User: The target is a bacterial MmcQ/YjbR family DNA-binding protein.

Target sequence: MDDVQLERVRRLCLRFPEAWEKLSHGEPNFFTGKRVFTSFAGQYHEEGRAAIWVPAPPGDQEFLIEHQPEVFFKPPYVGHRGWVGIELERIDVEDLSDHIETAWRMIATKKLQKSYDLGEE

Starting minibinder: MSKREMFRAWMKARRKLRHRLKRIGDKILGGGDSDDPDADNDPLGKLITATINAIMAAAAQRFRQIIAAL

All structures and outcomes here are predicted by a model, not measured. What does D to E at binder position 33 do?

Model: Predicted affinity is about the same, so the starting design stays. In the binder's loop, D33 forms a salt bridge with target K114, while the longer E33 finds no lasting contact. That bridge seems dispensable, though a new hydrogen bond from binder D35 to the backbone of target K111 may compensate.

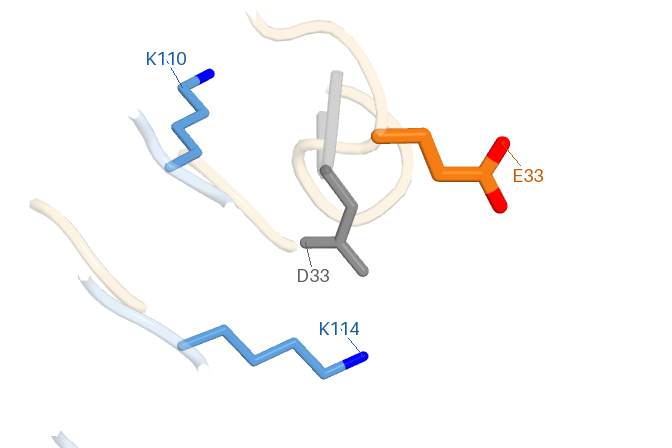
D to E at position 33, with the old side chain in gray, the new one in orange, and target K110 and K114 in blue. Here and below, any dashes link polar atoms that lie close in one sampled model; the text counts only contacts that most of the models share.

User: What about F to H at position 7?

Model: Computed binding goes down. F7, in the binder's first helix, rests against target F63, L64, H67 and Q68. The histidine design cannot be placed reliably, so its contacts are unknown, but a smaller, more polar ring probably suits this partly hydrophobic patch less well.

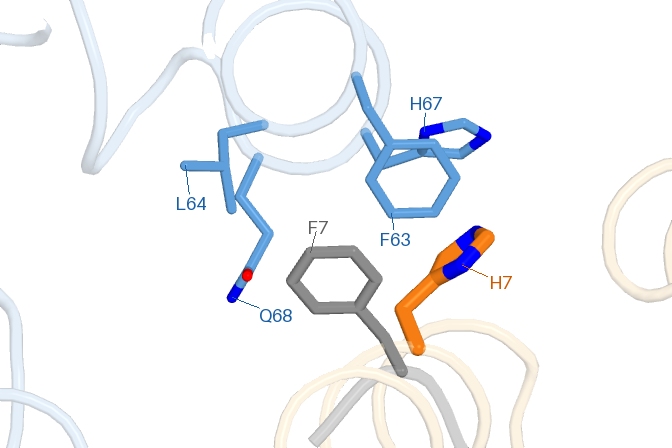
F to H at position 7, with target F63, L64, H67 and Q68.

User: And G to Q at position 32?

Model: The predicted effect is neutral. G32 in the binder's loop only grazes target K110, and glutamine settles on no partner, so the swap is not kept.

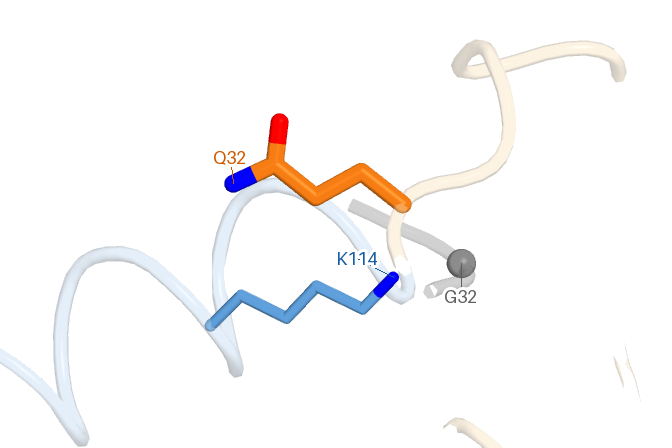
G to Q at position 32, with target K114 and the old binder overlaid on the new pose.

User: How does R to K at position 18 fare?

Model: It comes out behind in the prediction. R18, in the binder's first helix, lies against target P57 and forms a salt bridge with target D60. The lysine design has no trustworthy pose. Since the charge is preserved, arginine's reach or flat guanidinium group may be what matters.

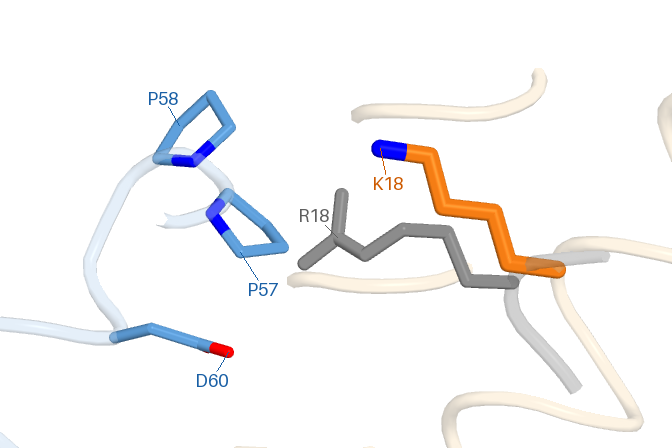
R to K at position 18, with target P57, P58 and D60.

User: What happens with A to R at position 60?

Model: Predicted affinity increases greatly, making this the best design so far. In the binder's second helix, A60 touches only target F63. Arginine keeps that contact, leans on target G59, hydrogen-bonds to the backbone of target P58 and forms a salt bridge with target D60. Its long stem and charged tip appear to suit an aromatic surface bordered by an acid.

Elsewhere, binder S34 gains backbone hydrogen bonds with target K110 and K111, and the backbone of binder P37 bonds to target R35, while binder M11 leaves target F63.

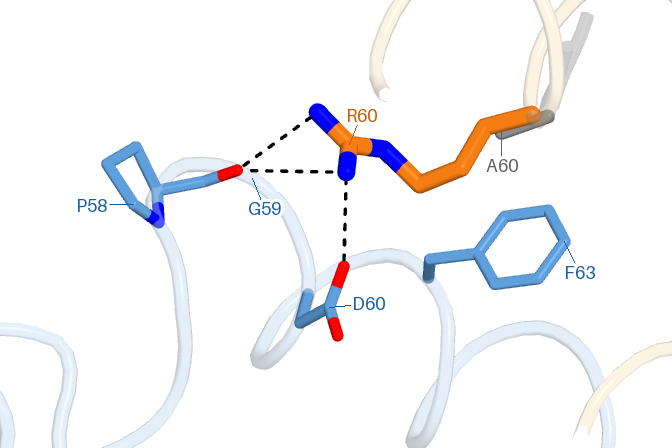
A to R at position 60, with target P58, G59, D60 and F63.

User: Building on that, what does R to M at position 15 do?

Model: Computed binding holds level, and arginine stays. In the binder's first helix, R15 touches target D98 and pairs with its charge. Methionine lies against target D98 and E101, while binder K12 gains salt bridges to target D95 and D98, perhaps offsetting the lost pairing.

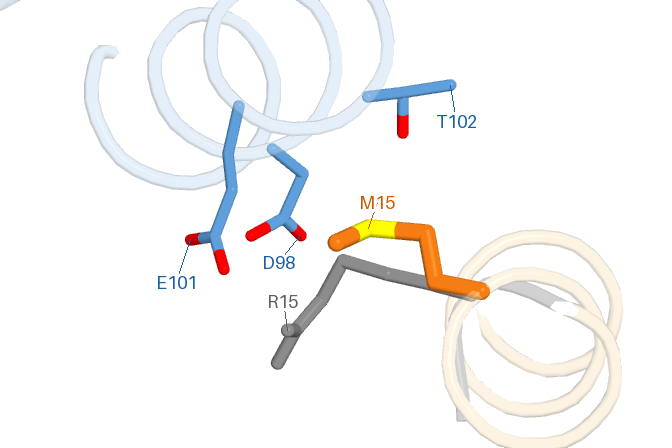
R to M at position 15, with target D98, E101 and T102.

User: And N to E at position 53?

Model: The predicted effect is strongly negative. Either residue in the binder's second helix sits against target P58, so the local contact does not explain it. Farther off, the backbone hydrogen bonds of binder S34 and P37 disappear. That may outweigh the return of binder M11 to target F63 and of binder D33 to target K114.

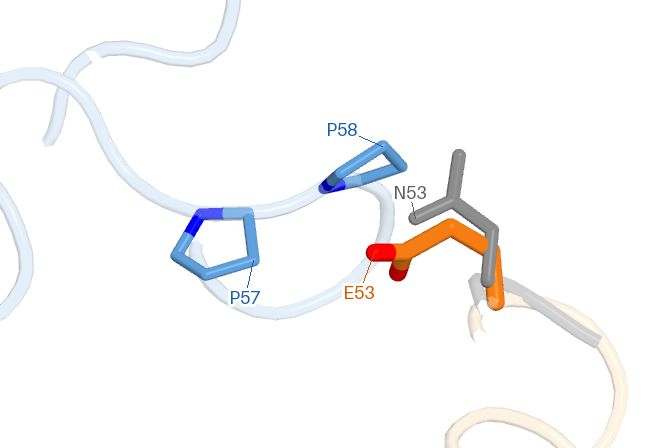
N to E at position 53, with target P57 and P58.

User: What about L to R at position 29?

Model: Predicted affinity decreases sharply. L29, in the binder's first helix, just brushes target K110, and arginine puts a positive charge beside that lysine. Repulsion plausibly unsettles the neighboring binder loop, where S34 and P37 lose their backbone hydrogen bonds to the target.

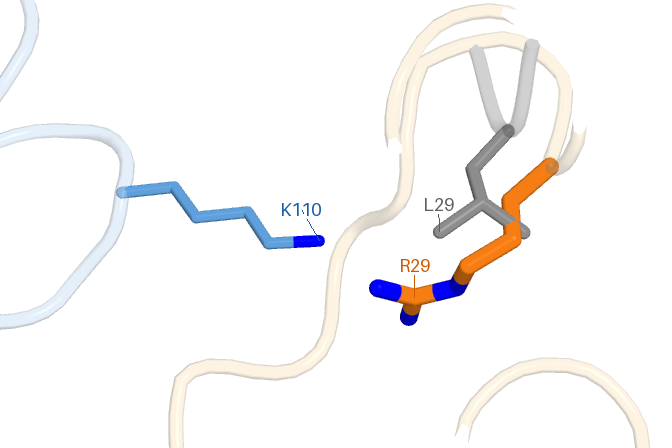
L to R at position 29, with target K110.

User: How does R to K at position 4 compare?

Model: It ties in the prediction and is not carried forward. Both side chains, near the start of the binder's first helix, only skim target Q68, so little seems to depend on the choice.

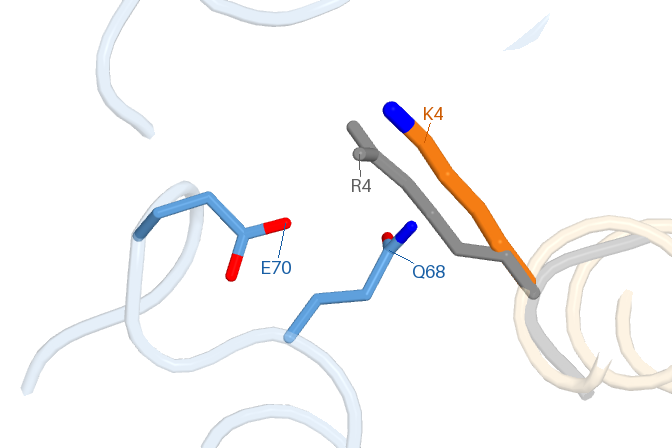
R to K at position 4, with target Q68 and E70.

User: What does D to K at position 40 do?

Model: Computed binding goes down. D40 in the binder's loop forms a salt bridge with target K110, whereas lysine has no stable partner. Binder S34 also loses its backbone bonds, and binder D35 now touches target T109 without hydrogen-bonding to it. The acid probably helps hold the loop in place.

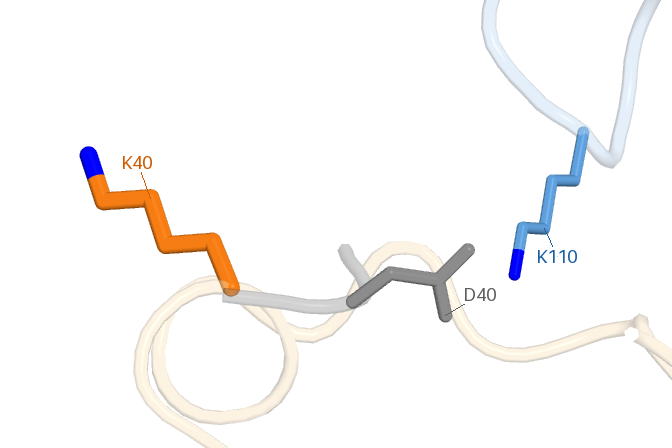
D to K at position 40, with target K110.

User: And R to W at position 60?

Model: This design comes out behind in the prediction, so binder R60 stays. Tryptophan contacts target F63 and D60 and hydrogen-bonds to the latter, but gives up the salt bridge and the contacts with target P58 and G59. Binder W10 and R64 also lose packing, although binder K12 gains salt bridges. Bulk apparently cannot replace arginine's charge and geometry.

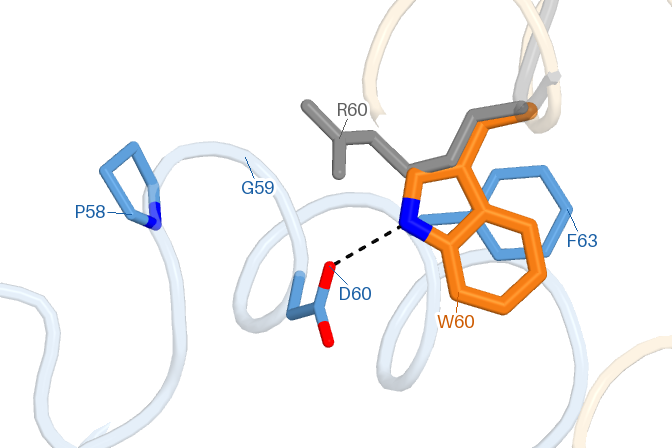
R to W at position 60, with target P58, G59, D60 and F63.

User: What about G to N at position 31?

Model: The predicted effect is positive, and this becomes the best design so far. G31 in the binder's loop hardly reaches target K110, while asparagine rests against it and forms a hydrogen bond. A neutral amide can accept such a bond from lysine, which likely helps, as may a new salt bridge between binder R23 and target D117.

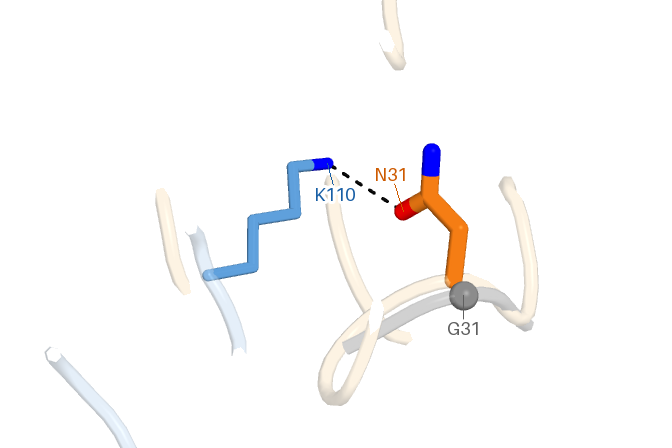
G to N at position 31, with target K110.

User: From there, how does A to G at position 39 fare?

Model: Computed binding goes down steeply. A39 in the binder's loop has only a glancing contact with target K110 and glycine has none that persists, so the cause is probably indirect. Glycine may loosen the loop: binder N31 lets go of target K110, binder K22 brings a like charge near that lysine, and binder R23 loses its bridge, although binder D33 pairs with target K114.

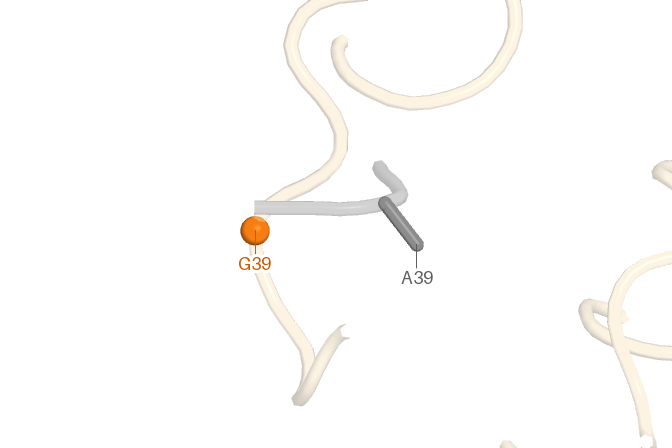
A to G at position 39, with the old binder overlaid on the new pose and no target residue near enough to draw.

User: What happens with R to L at position 14?

Model: Predicted affinity increases, giving a new best design so far. In the binder's first helix, a salt bridge from R14 to target D60 gives way to leucine nestling against target F63, while binder P37 slips off target T109. With binder R60 already placed to pair with that acid, nonpolar cover for the ring may be worth more than another positive charge.

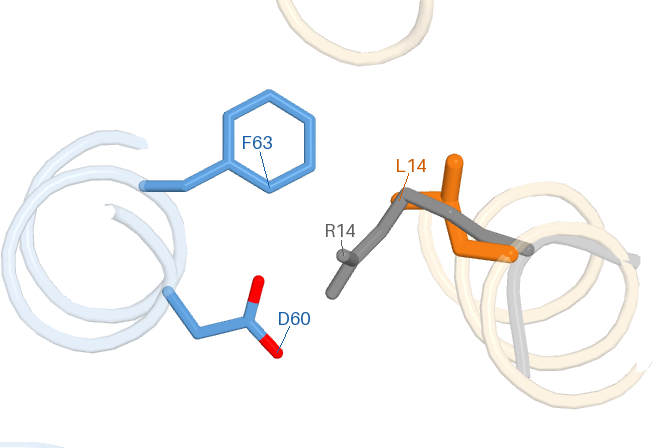
R to L at position 14, with target D60 and F63.

User: And G to E at position 32?

Model: Predicted affinity is essentially unchanged, so glycine stays. Either residue in the binder's loop lies at the fringe of target K110, K111 and K114. Binder D33 gains a bridge to target K114, but the glutamate forms none, suggesting that opposite charge nearby is not enough.

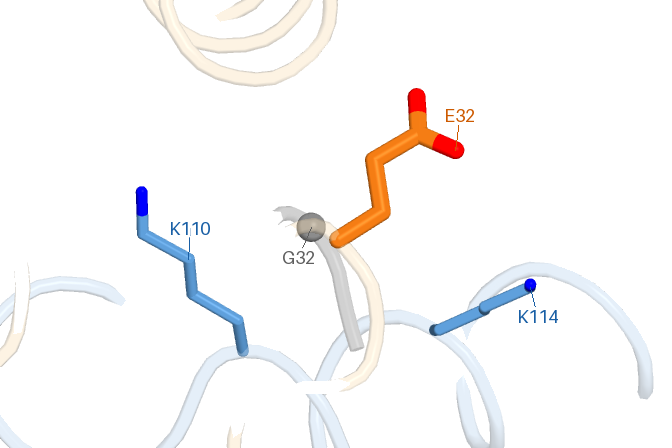
G to E at position 32, with target K110 and K114.

User: What does D to W at position 40 do?

Model: The predicted effect is negative. The salt bridge from the binder's loop to target K110 goes, and tryptophan makes no consistent contact in its place. Binder N31 stops packing against that lysine, and binder S34 loses its backbone bonds. As with the lysine swap here, losing the acid is the likely cost.

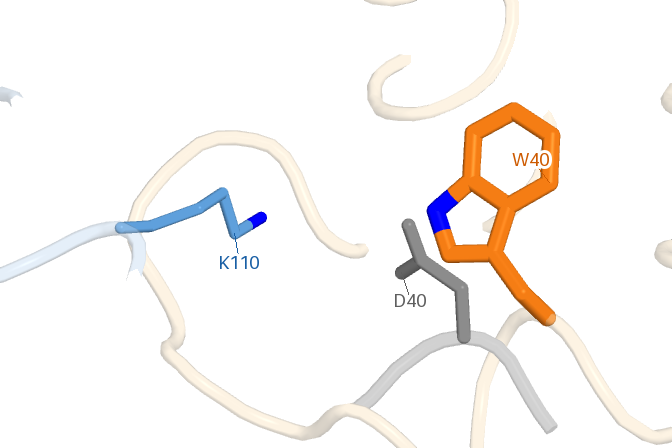
D to W at position 40, with target K110.

User: How does R to M at position 15 fare in the best design so far?

Model: It again comes out level in the prediction and is not kept. Methionine gives up the salt bridge to target D98 but still touches that residue, and now target H99 too. A charge at this first-helix position seems optional.

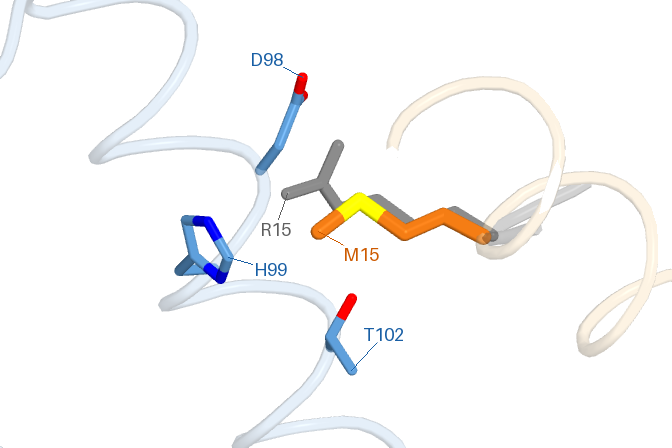
R to M at position 15, with target D98, H99 and T102.

User: Which design ranks highest overall, and what does this target want from a binder?

Model: The top design combines A to R at position 60, G to N at position 31 and R to L at position 14. It comes out far ahead of the start in the prediction, with a confidently modelled interface.

Its sequence: MSKREMFRAWMKALRKLRHRLKRIGDKILGNGDSDDPDADNDPLGKLITATINAIMAAARQRFRQIIAAL

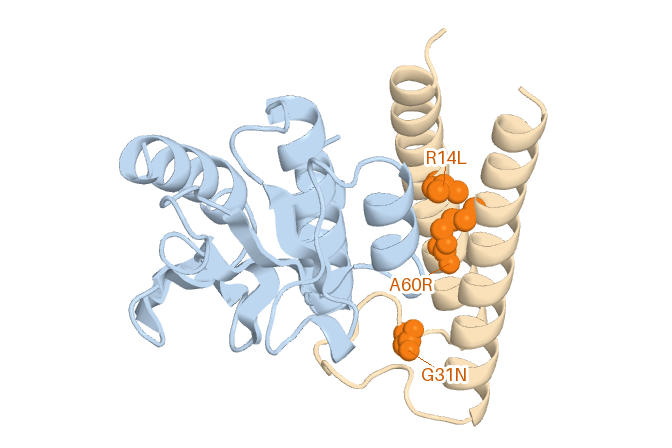
The whole complex, with the target in pale blue, the binder in pale orange, and side chains that differ from the start as orange spheres.

The predictions favor nonpolar side chains around target F63, L64 and H67, supplied by binder F7, W10, M11, L14 and F63, though only positions 7 and 14 are varied here. Beside that patch, they favor arginine at binder position 18, against target P57, and at position 60, reaching target P58 and D60. Binder R8, K12 and R15 face the target's acidic stretch from D92 to D98, with methionine tolerated at position 15.

Around target K110, the predictions favor acids and hydrogen-bond partners: binder D26, N31, D40 and the backbone of S34. The swaps at binder positions 4, 32 and 33 make little difference. The predictions weigh against histidine at binder position 7, lysine at 18, tryptophan at 60 and removing the acid at 40, and most heavily against arginine at 29, glycine at 39 and glutamate at 53.